# Nanobody mutations against a transposase InsH N-terminal domain

An asparagine on a target helix stood out at this site, a polar side chain lying one turn beyond a pair of isoleucines. The target was a bacterial transposase InsH N-terminal domain-containing protein, and the binder was a 125-residue nanobody. All structures and binding outcomes here are computer predictions, judged by a model's score for the interface, and none was measured.

Target sequence: MVFGGKLNRQNRWVILAELIPWDKVEEKYAALFVTNNGRPALPVRVALGALIIKEKSKLPDEELVEYIRESPYLQYFLGYEGYKDELPFDPSMMVHFRKRLSGNILKEINALIIEKNKADDEGRELCT

Starting nanobody: QVQLVESGGGVVQTGDSLMLSCTVSGHTSYVLIMGWFRQTPRKQREFVAAITWIRGRTIYGNSVKGRFTVSRDNAKNMVYLRMNSLKPEDTAVYFCAVMGNVFGPFGSEDGYDYWGQGTQVTVSS

Here is the predicted structure of the unmutated complex.
Amino acid sequence: MVFGGKLNRQNRWVILAELIPWDKVEEKYAALFVTNNGRPALPVRVALGALIIKEKSKLPDEELVEYIRESPYLQYFLGYEGYKDELPFDPSMMVHFRKRLSGNILKEINALIIEKNKADDEGRELCT
Amino acid sequence: QVQLVESGGGVVQTGDSLMLSCTVSGHTSYVLIMGWFRQTPRKQREFVAAITWIRGRTIYGNSVKGRFTVSRDNAKNMVYLRMNSLKPEDTAVYFCAVMGNVFGPFGSEDGYDYWGQGTQVTVSS
């Protein structure tokens, strides 16, 4: 169980994380976050989640990473499985996240979120 | 376009209950979260409660937790705010709002794309 099951299920970051199709987003956009020499890249969830937290908090990038370091709920939102008292990434990485997840890509991701939400509402679609 | 109409406001006494309604019309497939906010003349809008449209998960502001309940009826395209144990400090204009885009602050106007015109709730001592 992530975070030992101690997170409040009514927390806004837990609820928001459930709306986002993280696996589908990763499949579609993971290629944006690999290095050309095969070095490990951050998951798309970390980059996208950081941009969402930035927009919702309105914090400068340096304060944003401290905010994430201090919050188990924000770390859960980024896909962590347990609390770590360390910065999630260097604040300068926010420039890279913005560049790779451009406005057109963010519109596509929002459409995927709406599509997931619509499909859940209708319950079942024909599998033909 | 999504259109929102609040109803159910009025004047009540301390300790009373009141239920607000919000009717959602238009392109409701774009709705992710429905929110309730309230506004007094001297403060910016305060987040009250929210509910996810499909799964019905609820979020409450600290000042109303335990007293208010948000619910929805997807078949009627309606969202409700049941307010119990009302206090004079709950006096405000109450707004419902729709979030169709996750990019924006929780509990602020920027995070919600469409807003109703509001309904007045007044709680007398």

Numbering runs sequentially along each chain, without an antibody scheme. At the start, the nanobody's CDR1 lay against the target's Ile113, Ile114 and that asparagine, Asn117. CDR2 reached from Asn117 across to target Ile15, Glu18 and Leu19, while CDR3 met target Ile52, Lys56 and Asn110. All mutations were in the nanobody, each set made on the best design so far.

## Design 1: Tyr30Phe, Arg57Pro, Phe106Tyr

This combination was inferior to the start by the score. Tyr30 had rested on target Ile114, and Phe106 on target Lys56. Arg57 had formed a salt bridge with target Glu18 and a hydrogen bond to the backbone of Arg9. Proline can make neither, but the variant had no reliable pose and no single mutation could be blamed.

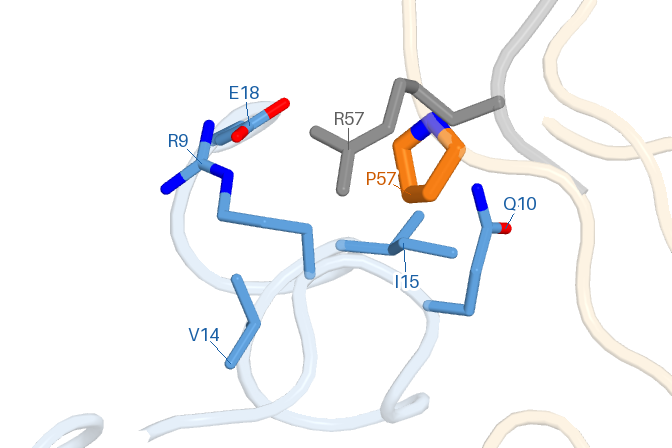
Arg57Pro, overlaid on the earlier pose near target Arg9, Ile15 and Glu18, with the old side chain gray, the new one orange and target residues blue. The close-ups each come from a single predicted structure, whose polar contacts are dashed; some don't hold up in repeat predictions, and the text doesn't count them.

## Design 2: Asn101Tyr

Tyrosine at this CDR3 position gave an inferior score. Asn101 had sat against target Asn110. A large ring may have fitted poorly there, though the model could not place the variant with confidence.

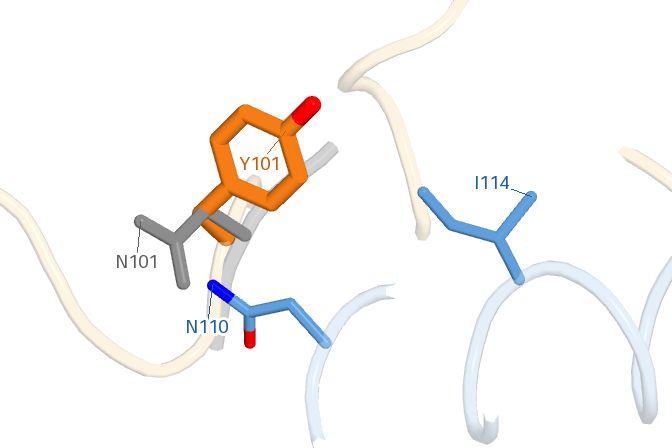
Asn101Tyr beside target Asn110 and Ile114.

## Design 3: Leu32Asn

By the score, Leu32Asn was inferior to the start. The CDR1 leucine had packed against target Ile113, Ile114 and Asn117. No dependable pose emerged, suggesting that this design relied on that nonpolar contact.

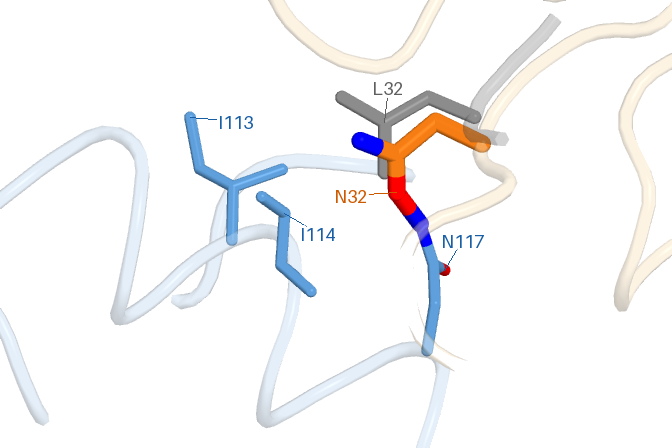
Leu32Asn near target Ile113, Ile114 and Asn117.

## Design 4: Leu32Tyr, Arg57Asn, Ile59Val, Phe106Tyr

These four together scored as inferior. They enlarged residue 32, removed the charge that paired with target Glu18, trimmed the CDR2 isoleucine lying on target Arg12 and Ile15, and added a hydroxyl near target Lys56. The pose was uncertain and their effects could not be separated.

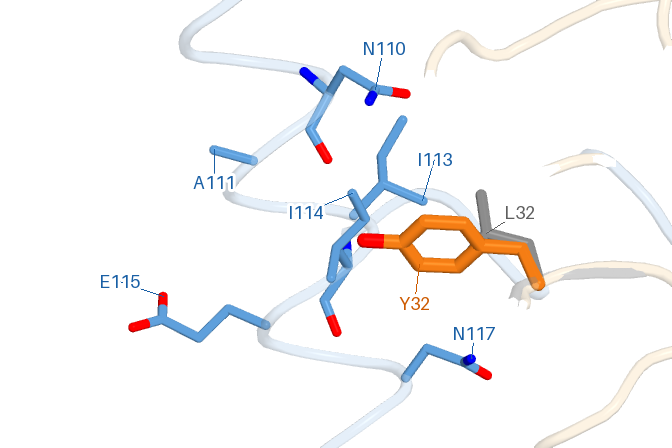
Leu32Tyr, superimposed on the earlier pose near target Ile113, Ile114 and Asn117.

## Design 5: Val31Ala, Leu32Phe, Ile54Thr, Asn101Glu

The score rated this set inferior. Val31 had hydrogen-bonded to target Asn117 through its backbone, and Leu32 and Ile54 had both packed on that same residue. Three of its neighbors thus changed at once, along with a new charge near target Asn110, and no trustworthy pose showed which mattered.

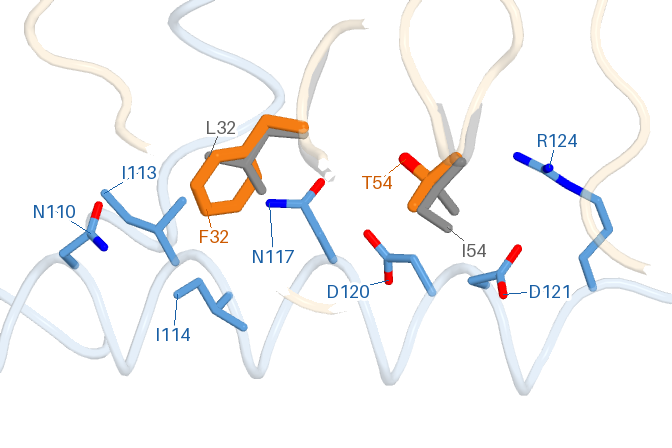
Ile54Thr and Leu32Phe with target Ile113, Ile114, Asn117 and Asp121.

## Design 6: Ser29Tyr

Ser29Tyr left the score about level and was not kept. Serine had only grazed target Ile114 and Lys118, whereas tyrosine packed on both and its backbone hydrogen-bonded to Asn117. Losses elsewhere may have offset this: Ile54 left target Asn117, Val102 left target Ile52, and Arg55 approached the like-charged target Lys116.

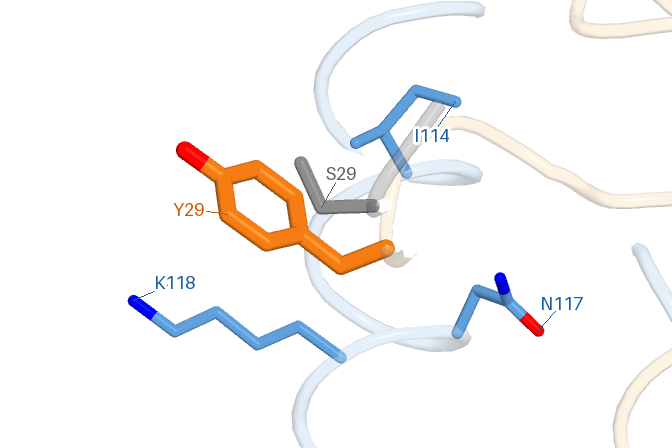
Ser29Tyr against target Ile114, Asn117 and Lys118.

## Design 7: Tyr30Leu, Ile59Ala, Asn101Val, Phe106His

An inferior score followed these mutations. They altered contacts with target Ile114, Ile15, Asn110 and Lys56, respectively. Alanine offers much less nonpolar surface than isoleucine, but without a credible pose that remained only one possible cause.

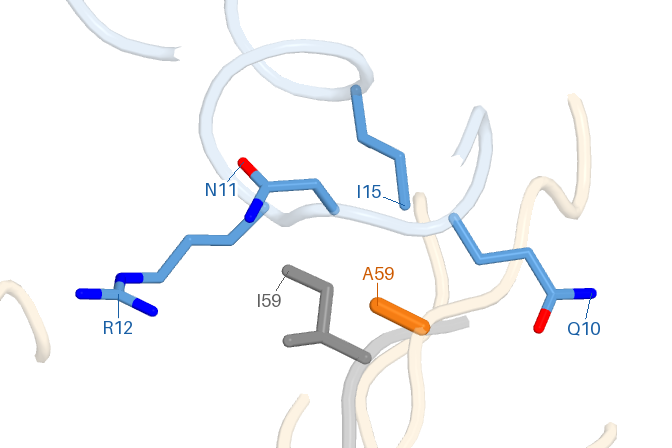
Ile59Ala near target Arg12 and Ile15.

## Design 8: Thr28Ile, Ser29Tyr, Ile54Arg

This trio was superior by the score and became the best design so far. Residue 28 made no lasting target contact in either form, and Tyr29 packed on target Lys118. Ile54 had lain against target Asn117, Asp120 and Asp121, while arginine kept the Asn117 contact and hydrogen-bonded to the backbone of Lys116. Val31 lost its bond to Asn117, and Val102 its contact with Ile52.

A positive side chain plausibly suited this acidic stretch, and Ser29Tyr alone had changed little. Still, Ile54Arg was never tested by itself.

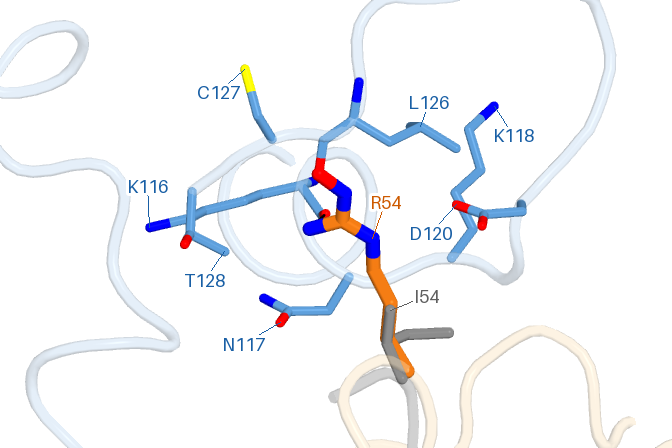
Ile54Arg beside target Lys116, Asn117 and Asp120.

## Design 9: Tyr29Gln

Glutamine scored on a par with design 8, which stayed in place. It only brushed target Ile114 and Lys118, so the tyrosine's packing on Lys118 apparently added little at this stage.

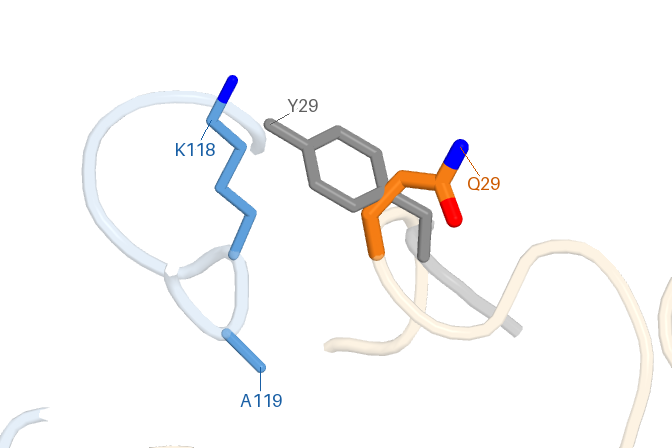
Tyr29Gln near target Lys118.

## Design 10: Ile59Gly

Ile59Gly proved far inferior by the score, and the pose became unreliable. Glycine removed the whole side chain that had covered target Arg12 and Ile15. Lost packing, a more flexible backbone, or both could account for the drop.

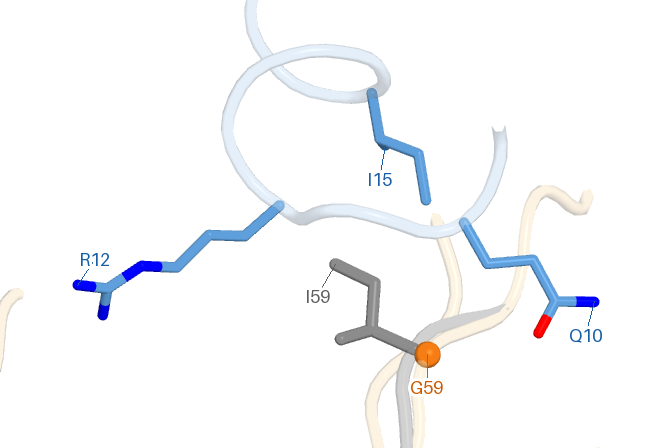
Ile59Gly, placed on the earlier pose near target Gln10, Arg12 and Ile15.

## Design 11: Leu32Asn

Made on design 8, Leu32Asn was far superior by the score and was carried forward. The asparagine traded leucine's packing on target Ile113, Ile114 and Asn117 for a hydrogen bond to Asn117, and the pose shifted. Tyr29 gained packing and a backbone hydrogen bond with Asn117, and Arg54 exchanged its bond to target Lys116 for a salt bridge with Asp121. Arg57 lost its bond to target Arg9, and Ile59 left target Arg12.

The same mutation had been inferior in design 3. Its value therefore depended on the mutations of design 8, perhaps because Tyr29 and Arg54 could support the shifted pose.

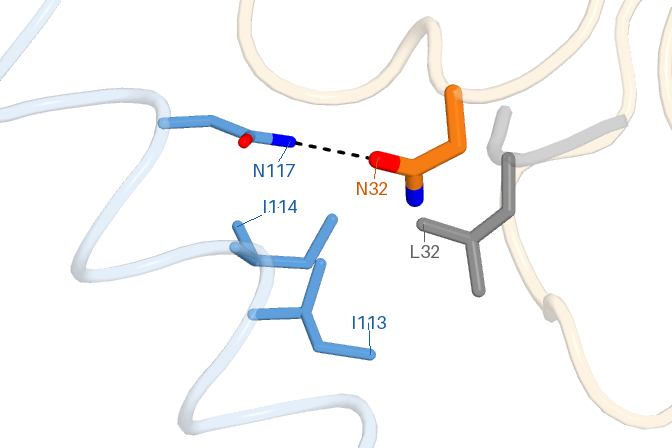
Leu32Asn with target Ile113, Ile114 and Asn117.

## Design 12: Arg57Ser, Gly100Thr, Phe106Trp

The score barely moved with these three, so design 11 remained the best design so far. Phe106 by now lay on target Arg12 and Ile15, and the larger tryptophan also reached Leu16 and Leu19. Thr52 gained contact with Leu19 too. Thr100 preserved glycine's backbone bond to target Asn110. Ser57 still touched target Ile15, but gave up both the Glu18 salt bridge and the unfavorable closeness to Arg9. Gains and losses may have cancelled.

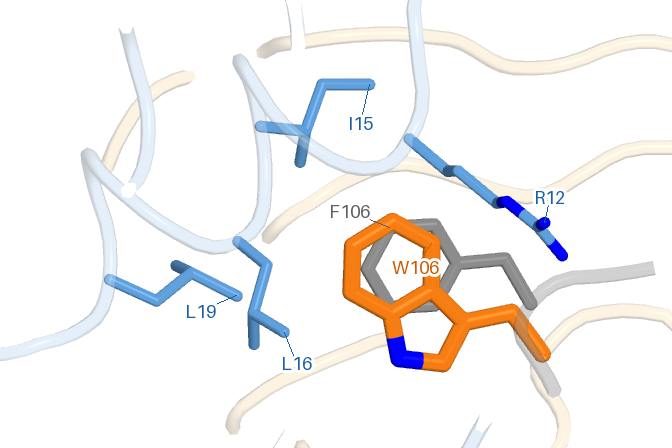
Phe106Trp against target Arg12, Ile15, Leu16 and Leu19.

## Design 13: Arg55Lys, Met99Leu, Gly100Thr, Phe106Trp

This set earned a superior score and replaced design 11. Trp106 again spread over target Arg12, Ile15, Leu16 and Leu19, and Thr52 met Leu19. Thr100 kept the Asn110 bond and this time also packed on target Ile114. Residue 55 hardly touched target Glu18 before or after, and residue 99 had no consistent target contact.

Wider nonpolar coverage was a plausible reason for the gain. However, design 12 shared two of these mutations without improving, so retaining Arg57 or changing residues 55 and 99 may also have mattered.

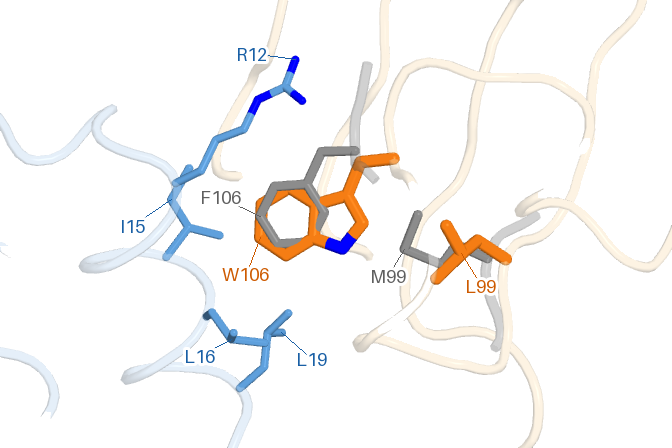
Phe106Trp and Met99Leu, shown with target Arg12, Ile15, Leu16 and Leu19.

## Design 14: Arg57Asp

Reversing this charge made little difference to the score, and arginine was retained. Asp57 still packed on target Ile15. It lost the salt bridge to target Glu18, but no longer put a positive charge near Arg9. Lys55 took over the pairing with Glu18, which probably compensated.

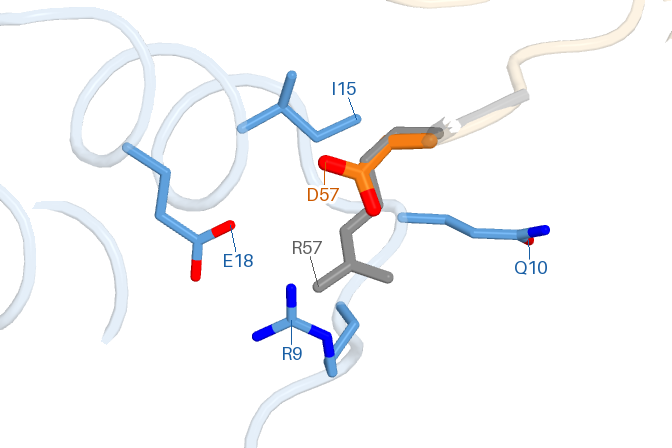
Arg57Asp among target Arg9, Ile15 and Glu18.

## Design 15: Asn32Tyr

Tyrosine here was far inferior to design 13 by the score. It gave up the bond to target Asn117, instead hydrogen-bonding to Asn110 and packing on Asn110 and Ile113. Across the interface, Arg57 lost target Ile15, and Trp106 lost Leu16 and Leu19. The bulky ring seemed to make its own contacts at the expense of the wider fit.

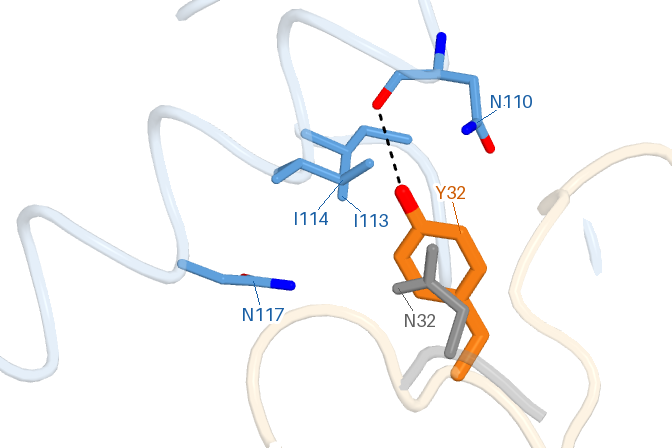
Asn32Tyr near target Asn110, Ile113 and Asn117.

## Design 16: Tyr29Met

Methionine roughly matched tyrosine's score and was not adopted. It packed on the same target residues, Ile114, Asn117 and Lys118, and kept the backbone bond to Asn117. An aromatic ring appeared unnecessary here.

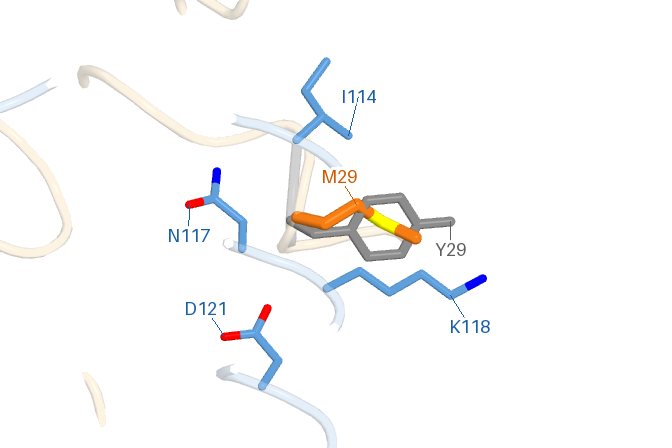
Tyr29Met against target Ile114, Asn117 and Lys118.

## What the predictions favor

Design 13 was the best overall, far superior to the start by the score, with a confidently predicted interface. It carried Thr28Ile, Ser29Tyr, Leu32Asn, Ile54Arg, Arg55Lys, Met99Leu, Gly100Thr and Phe106Trp.

Final nanobody: QVQLVESGGGVVQTGDSLMLSCTVSGHIYYVNIMGWFRQTPRKQREFVAAITWRKGRTIYGNSVKGRFTVSRDNAKNMVYLRMNSLKPEDTAVYFCAVLTNVFGPWGSEDGYDYWGQGTQVTVSS

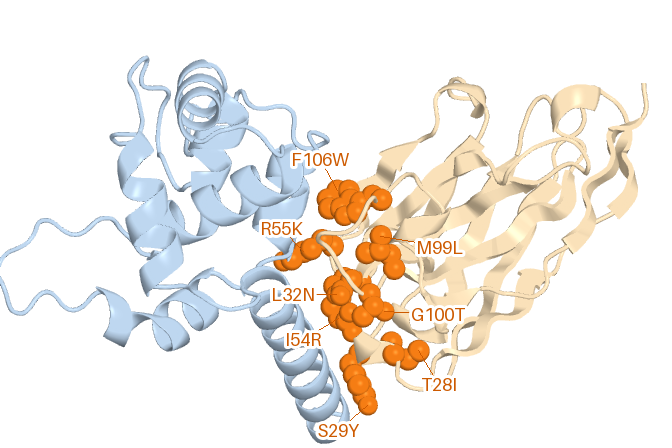
The final complex, with the target pale blue, the nanobody pale orange and side chains that differ from the start as orange spheres.

The predictions favored polar partners around target Asn117. Asparagine at nanobody position 32 hydrogen-bonded to it, but helped only once design 8's mutations were present. Arginine at 54 paired with target Asp121, and position 29 contributed a backbone bond with either tyrosine or methionine.

On the nonpolar surface, the predictions favored large hydrophobic side chains. Trp106 covered target Ile15, Leu16 and Leu19, and Ile59 lay on Ile15. Val102 and Phe103, never varied, packed against target residues including Leu16, Ile20, Ile52 and Ile113. Thr100 and Tyr30 covered target Ile114.

The charge at nanobody position 57 appeared dispensable when Lys55 could reach target Glu18. The clearest things to avoid were glycine at 59 and tyrosine at 32, while tyrosine at 101 also fared poorly in the starting design.